Researcher: The target is ureidoglycolate lyase: MQTLTATPLTPEAFAPFGDVLDVAGAPDKLINQGLCGRFHDRARLDFGAGGRAGISVFDAQPRALPYLLEMVERHPDGSQAFIPMHEHPFLVIVAEDLGTQPGTPRAFITNGAQALNFHRNIWHGVLTPLASPGRFAVIDRIGSTPNLQEYWFDTPWKVQGPR

The starting minibinder is: MRNFTYREVRDFLQRRVRLARERLERVLSDPEIAGQAPAYARDNLDSLAGFAANNPSLSDESRPLIRRVRRSMREEIEEAIRDARERRAR

Structure prediction before any mutation:
Amino acid sequence: MQTLTATPLTPEAFAPFGDVLDVAGAPDKLINQGLCGRFHDRARLDFGAGGRAGISVFDAQPRALPYLLEMVERHPDGSQAFIPMHEHPFLVIVAEDLGTQPGTPRAFITNGAQALNFHRNIWHGVLTPLASPGRFAVIDRIGSTPNLQEYWFDTPWKVQGPR
Amino acid sequence: MRNFTYREVRDFLQRRVRLARERLERVLSDPEIAGQAPAYARDNLDSLAGFAANNPSLSDESRPLIRRVRRSMREEIEEAIRDARERRAR
């Protein structure tokens, strides 16, 4: 079993894989006479040909660290955004695409105030909250295609939290 | 989907049992993860219950098969966890 250490999620580190939604730094614009900071257009959503946007709620069971990572998945036909309906961290696993399979995975942990969007066709781990409740609003494609590919590692990864 | 044959259900269950055994062996072999074995096992058992709940049109003989496999899997898991704990207690 191979070891992987999770690091704090940042927009810079996540940029090859997707978008981080938070209120870190200055807003792009002040609206409502200064009472609201707008962090504008922070997720590149994509629903593909023949698809439409849908909003779902996922109620996921939590996992503890160290976490056994056995597989990753991807959605070839659209992006997938996860917006916590809670303030707990969740584990985020991604991998670069080597064509037919993922590369070495990377792991991140959110800080309780972050949502994210996986870009279309990005290899990622399944939704993995680290505490209950594990509810998320999810924005992804509603369409007629299967929109799912899975890859199972020959040798699983043990994902450890930050040291 | 809605139209699973008995043979398709049986093949699905055989695959799920194999994957569950492999996962349990990995979890129990790592001292840092082994304490989580009940949680990983619950996921496998819940997956079988979910399959049955999500496919109400399953044949009359498929549902008893799912229940028997789920019961057998639970017993195997409990035995494996108990055996692993006894080995560590030595």
């Amino acid at each position: 079993m191979q070891t992987l250490t999770a690091t704090p999620l940042t927009p810079e580190a996540f940029a090859p894989f997707g978008d981080v939604l938070d209120v870190a730094g200055a807003p792009d614009k002040l609206i409502n006479q200064g009472l609201c900071g707008r962090f504008h257009d922070r997720a590149r959503l994509d629903f593909g040909a023949g698809g439409r946007a849908g909003i779902s709620v996922f109620d996921a069971q939590p996992r503890a660290l160290p976490y056994l990572l056995e597989m990753v998945e991807r959605h070839p036909d659209g992006s997938q955004a996860f917006i916590p309906m809670h303030e707990h961290p969740f584990l985020v696993i991604v991998a670069e695409d080597l064509g037919t399979q993922p590369g070495t995975p990377r792991a991140f942990i959110t800080n309780g105030a972050q949502a994210l969007n996986f870009h279309r066709n990005i290899w990622h781990g399944v939704l993995t909250p680290l505490a209950s409740p594990g509810r998320f609003a999810v924005i992804d494609r509603i369409g007629s295609t299967p929109n799912l590919q899975e890859y199972w590692f020959d040798t699983p990864w043990k994902v450890q939290g930050p040291r | 989907m809605r139209n699973f044959t008995y043979r398709e259900v049986r093949d699905f269950l055989q695959r799920r049992v194999r994957l569950a055994r492999e996962r349990l062996e990995r979890v129990l072999s790592d001292p840092e993860i082994a304490g989580q074995a009940p949680a990983y096992a619950r996921d496998n058992l819940d997956s079988l219950a979910g399959f049955a709940a999500n496919n109400p049109s399953l044949s009359d003989e498929s549902r008893p098969l799912i229940r028997r496999v789920r019961r057998s899997m639970r017993e195997e898991i409990e035995e494996a966890i108990r055996d692993a704990r006894e080995r560590r207690a030595r």

Modeller: The structures and binding effects discussed here, however plausible, are computed rather than measured.

Researcher: With the starting binder as the template, is its Ile33Leu/Gln36Ile variant worth pursuing for binding?

Modeller: No, it is predicted to bind far worse. In the binder's loop, Ile33 rests against target Met1 and Lys158, while Gln36 touches target Ala64 and hydrogen-bonds to the backbone of Pro66. The variant has no reliable placement, and either edit could be responsible.

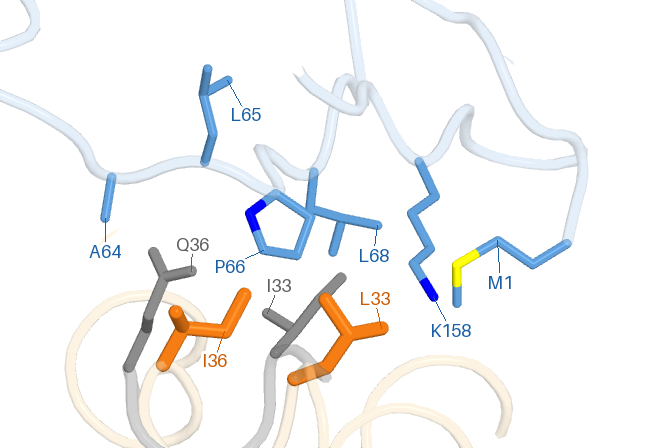
Ile33Leu/Gln36Ile, with old side chains gray, new ones orange and target residues, including Met1, Ala64, Pro66 and Lys158, blue. The close-ups each come from a single predicted structure, whose polar contacts are dashed; the text follows the consensus of the predictions, so the two can differ.

Researcher: Any binding benefit from Asp30Leu/Ala39Trp?

Modeller: None, the pair is a large predicted liability. Leucine cannot keep the salt bridge from the binder's loop residue Asp30 to target Lys158, and tryptophan adds bulk on helix 2 where Ala39 grazes target Arg63. Either could explain why no clear binding mode emerges.

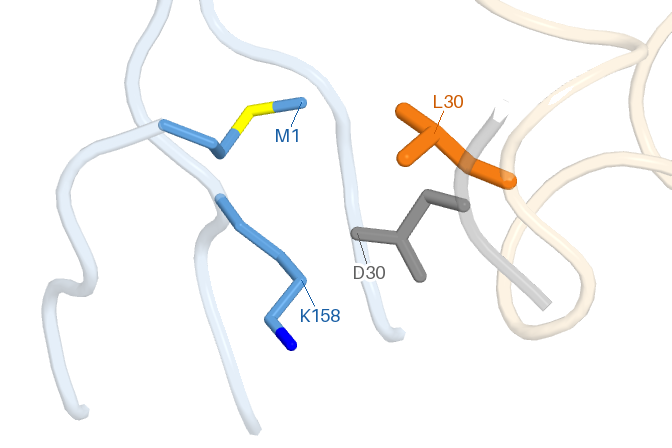
Asp30Leu beside target Met1 and Lys158.

Researcher: Is Glu75Arg better, worse or the same as the template for binding?

Modeller: About the same, as modelled. Neither side chain at this helix 3 position keeps contact with the target, which probably explains why reversing the charge matters so little. The template stays.

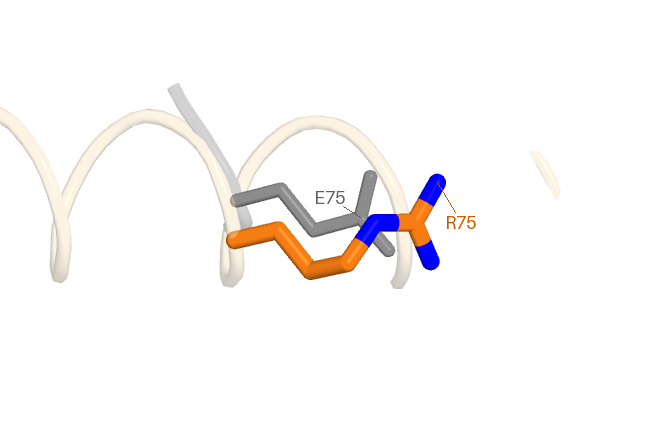
Glu75Arg, with no target residue close enough to draw.

Researcher: Explain what Arg26Tyr/Gln36Val does to binding.

Modeller: It greatly impairs predicted binding. Arg26, on binder helix 1, forms a salt bridge with target Glu70 and lies against Pro156. Tyrosine lacks that charge, and valine lacks the amide with which Gln36 bonds to the target backbone. The complex becomes uncertain, and the two effects cannot be separated.

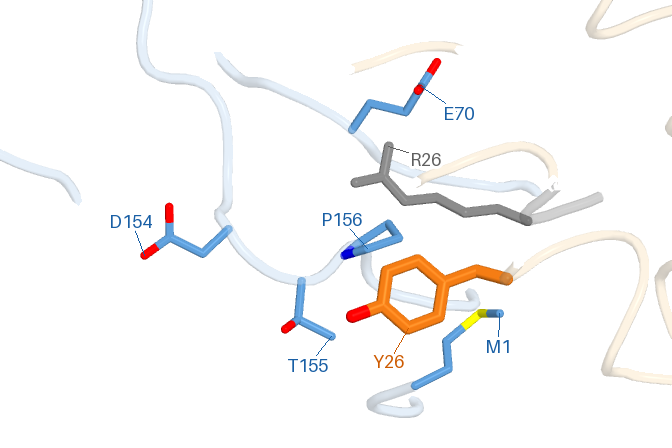
Arg26Tyr near target Glu70 and Pro156.

Researcher: Is binding lower or higher after Arg23Val?

Modeller: Lower, by prediction. Arg23, also on helix 1, leans on target Glu70 and pairs with its charge. Valine is short and neutral, so losing that pairing may be why the variant finds no dependable fit.

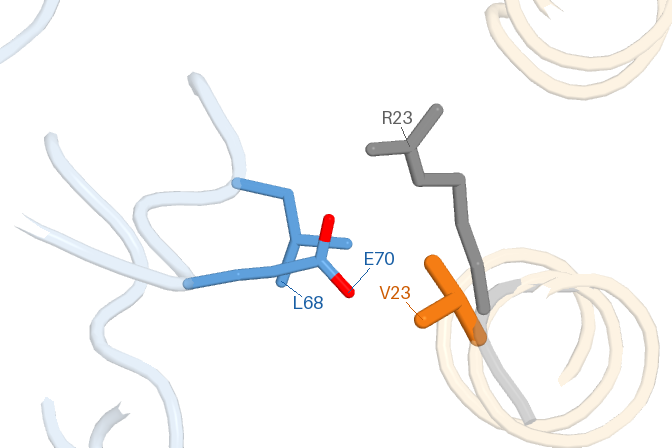
Arg23Val laid onto the template's pose, near target Leu68 and Glu70.

Researcher: Is Gln36Ser worth pursuing?

Modeller: Yes, it is predicted to bind better, and it becomes the template. Serine gives up the hydrogen bond to target Pro66 and only brushes Ala64, so the contacts don't explain the gain. That bond does appear to be dispensable.

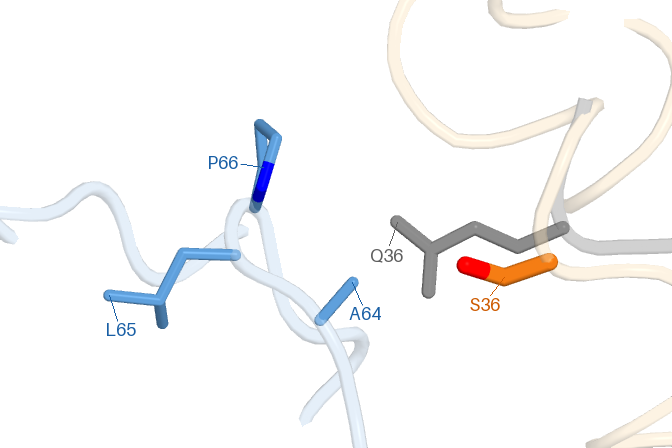
Gln36Ser beside target Ala64, Leu65 and Pro66.

Researcher: Any benefit from adding Arg23Val/Asp30His?

Modeller: None, computed binding is far worse. The edits remove the charges behind two salt bridges, Arg23 to target Glu70 and Asp30 to target Lys158. That double loss plausibly leaves the binder without a settled position.

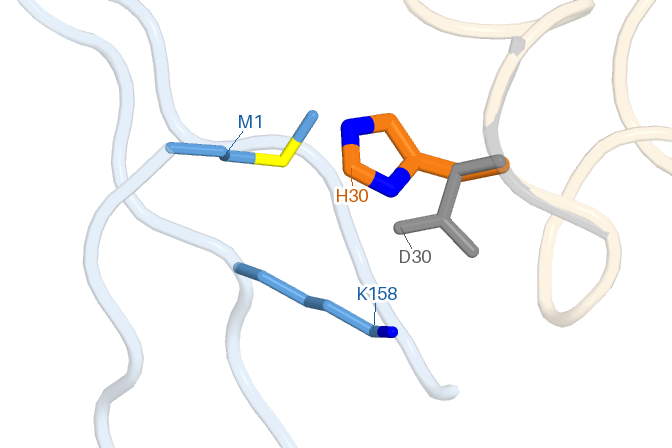
Asp30His laid onto the template's pose, near target Met1 and Lys158.

Researcher: Is Arg23Ala better, worse or the same as the template?

Modeller: Far worse in the prediction, with no trustworthy complex. Alanine's methyl group cannot replace the salt bridge to target Glu70, on which this template seems to depend.

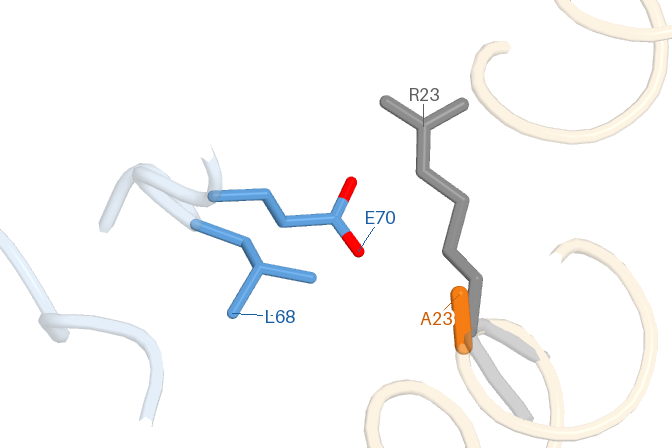
Arg23Ala overlaid on the template's pose, with target Leu68 and Glu70.

Researcher: Explain what Asn54Arg does to binding.

Modeller: It enhances predicted binding and is carried forward. Asn54, on helix 2, has no lasting target contact, whereas the longer arginine lies against target Pro146 and Leu148, probably through its hydrocarbon stem.

The binder also shifts. Its Arg15 gains a salt bridge with target Asp154 and a hydrogen bond to the backbone of target Trp152, and its Arg16 settles against that tryptophan. In exchange, binder Arg26 leaves target Glu70 and Pro156, and binder Ile33 leaves target Lys158. The benefit may come from this whole rearrangement.

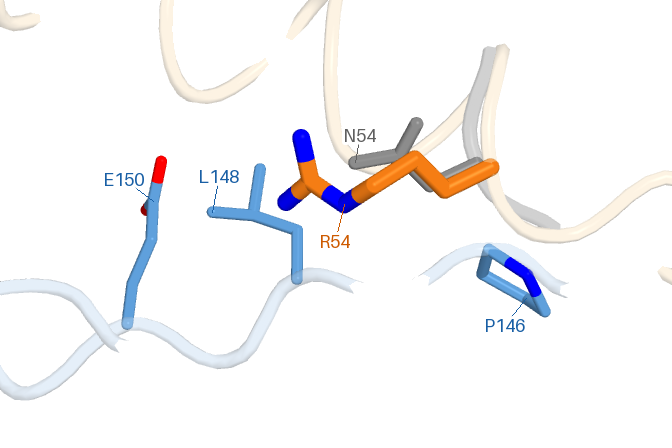
Asn54Arg near target Pro146, Leu148 and Glu150, with the old binder laid onto the new pose.

Researcher: Is binding lower or higher after Arg23Gln?

Modeller: Much lower, as computed. In the shifted template, Arg23 touches target Glu70 and Pro156, forms a salt bridge with Glu70, and hydrogen-bonds to the backbones of Glu70 and Phe153. Glutamine, shorter and uncharged, probably cannot sustain that network, and no convincing placement results.

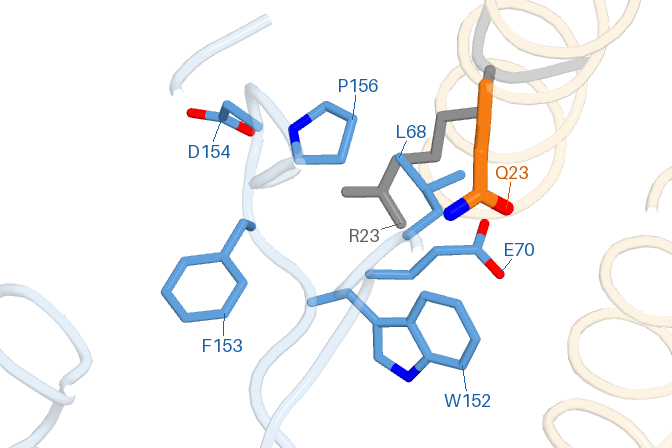
Arg23Gln laid onto the template's pose, near target Glu70, Phe153 and Pro156.

Researcher: Is Arg23Ala/Pro64Ala worth pursuing?

Modeller: Yes, it is predicted to bind far better, and both edits enter the template. Ala23 trades the arginine's network for faint contact with target Leu68 and Glu70. Binder position 64, on helix 3, has no stable target contact before or after. Elsewhere, binder Arg26 regains target Pro156, and binder Tyr40 loses contact with target Glu70.

These contacts don't explain so large a gain. Alanine suits a helix better than proline, and the shifted binder may accommodate a small residue at 23. But Arg23Ala alone is very harmful in an earlier template, and neither edit is isolated in this one, so neither gets the credit.

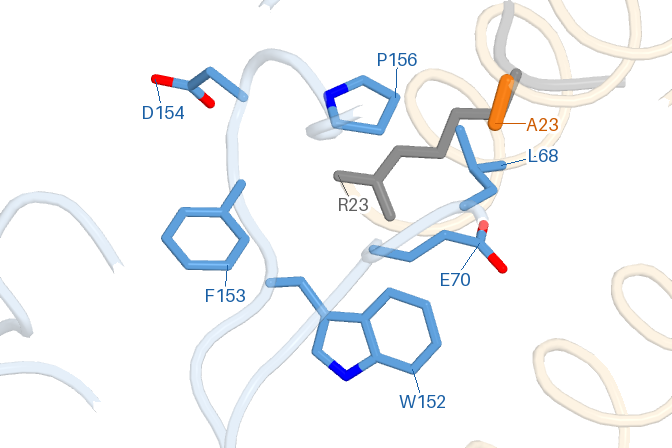
Arg23Ala among target Leu68, Glu70, Phe153 and Pro156.

Researcher: Any binding benefit from Arg54Gln?

Modeller: None, it is a predicted liability. Both side chains rest on target Leu148, so that contact doesn't account for the difference. Arginine's reach or charge may matter, with target Glu150 nearby, though no salt bridge appears between them.

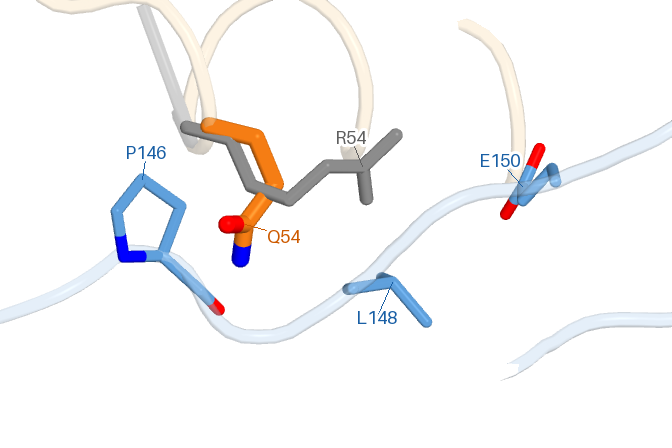
Arg54Gln beside target Pro146, Leu148 and Glu150.

Researcher: Is Leu19Ile/Arg54Leu better, worse or the same as the template?

Modeller: Far worse, as modelled, with no well-defined complex. Leu19, on helix 1, sits against target Asp154, and isoleucine branches nearer the backbone, which may spoil that fit. Leucine at 54 could suit target Leu148 chemically, but lacks arginine's length and charge. This round cannot apportion the loss.

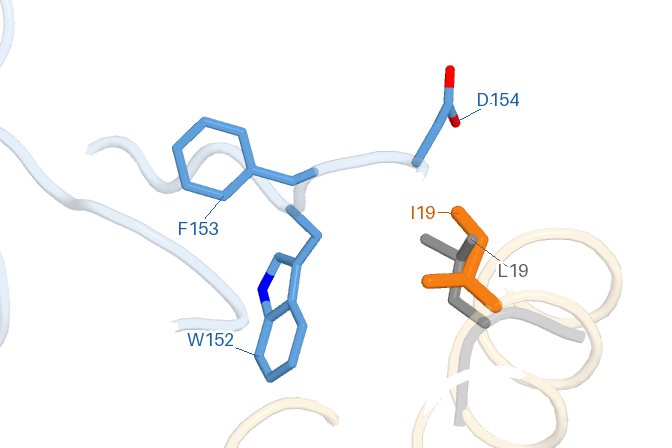
Leu19Ile laid onto the template's pose, near target Trp152, Phe153 and Asp154.

Researcher: Explain what Ala39Asp does to binding.

Modeller: It severely impairs predicted binding. Ala39 only skims target Arg63, and although an acid might seem a natural partner, the variant has no reliable placement. Aspartate may weaken helix 2 or repel the binder's Asp43, which already pairs with that arginine.

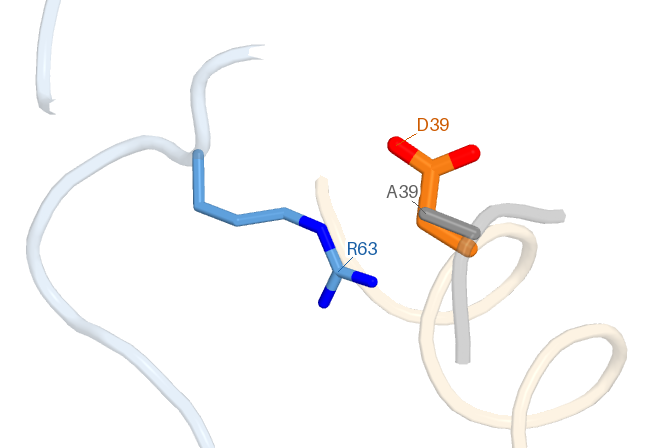
Ala39Asp overlaid on the template's pose, beside target Arg63.

Researcher: Is binding lower or higher after Ala39Asp/Arg54Lys?

Modeller: Far lower, by prediction, and the arrangement is uncertain. Lysine keeps a positive charge where Arg54 meets target Leu148, but the aspartate near target Arg63 is very damaging by itself, so this round says little about lysine.

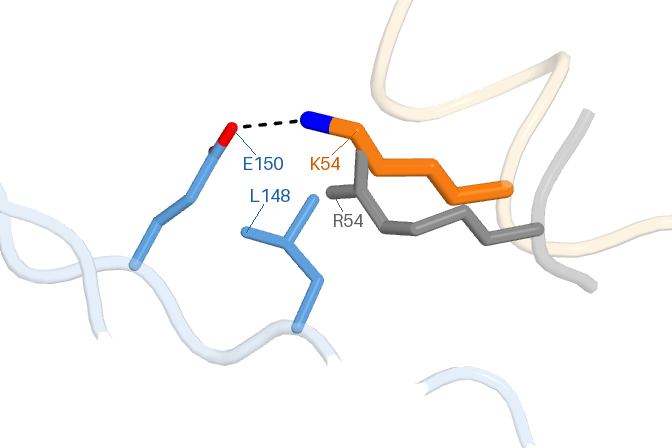
Arg54Lys near target Leu148 and Glu150.

Researcher: Is Asp30Phe worth pursuing?

Modeller: No, it is expected to bind far worse, with no clear fit. A bulky neutral ring replaces the acid that pairs with target Lys158. As a lone edit, it gives more direct evidence that this salt bridge matters.

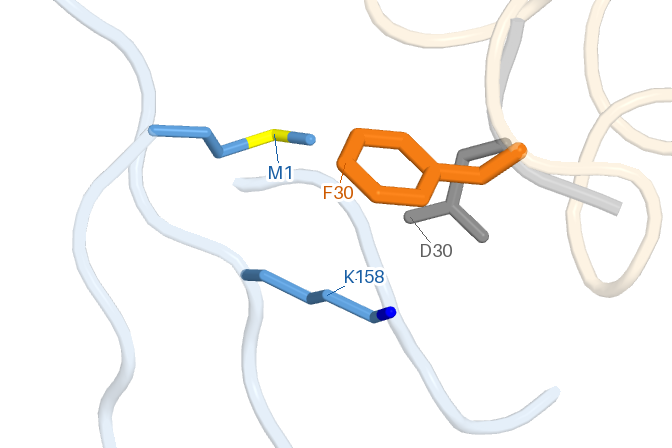
Asp30Phe laid onto the template's pose, near target Met1 and Lys158.

Researcher: Which design is best overall?

Modeller: The one carrying Arg23Ala/Gln36Ser/Asn54Arg/Pro64Ala, which has a confidently modelled interface and far better predicted binding than the start: MRNFTYREVRDFLQRRVRLAREALERVLSDPEIAGSAPAYARDNLDSLAGFAARNPSLSDESRALIRRVRRSMREEIEEAIRDARERRAR

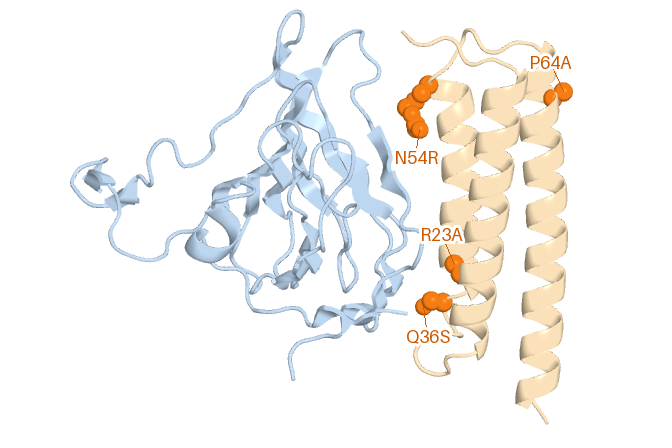
The final complex, with the target pale blue, the binder pale orange and the Arg23Ala/Gln36Ser/Asn54Arg/Pro64Ala side chains as orange spheres.

Researcher: What does this target want from a binder?

Modeller: The predictions favor matched charges around close packing. The binder's acidic Asp30 and Glu32 pair with target Lys158, its Asp43 with target Arg63, and its basic Arg15 with target Asp154. Binder Arg16, Asn44 and Ser47 gather on target Trp152, the latter two also hydrogen-bonding to target Glu70 and Glu150, respectively. The binder's aromatic Tyr40 covers target Tyr67 and Leu68, while its Leu19, Arg26 and Ile33 meet target Asp154, Pro156 and Pro66, respectively. Most of these roles rest on modelled contacts alone.

The comparisons favor arginine at binder position 54, serine at 36, and alanines at 23 and 64 together. They argue against replacing the acid at 30, putting aspartate at 39, shortening Arg54 to glutamine, or removing Arg23 on its own.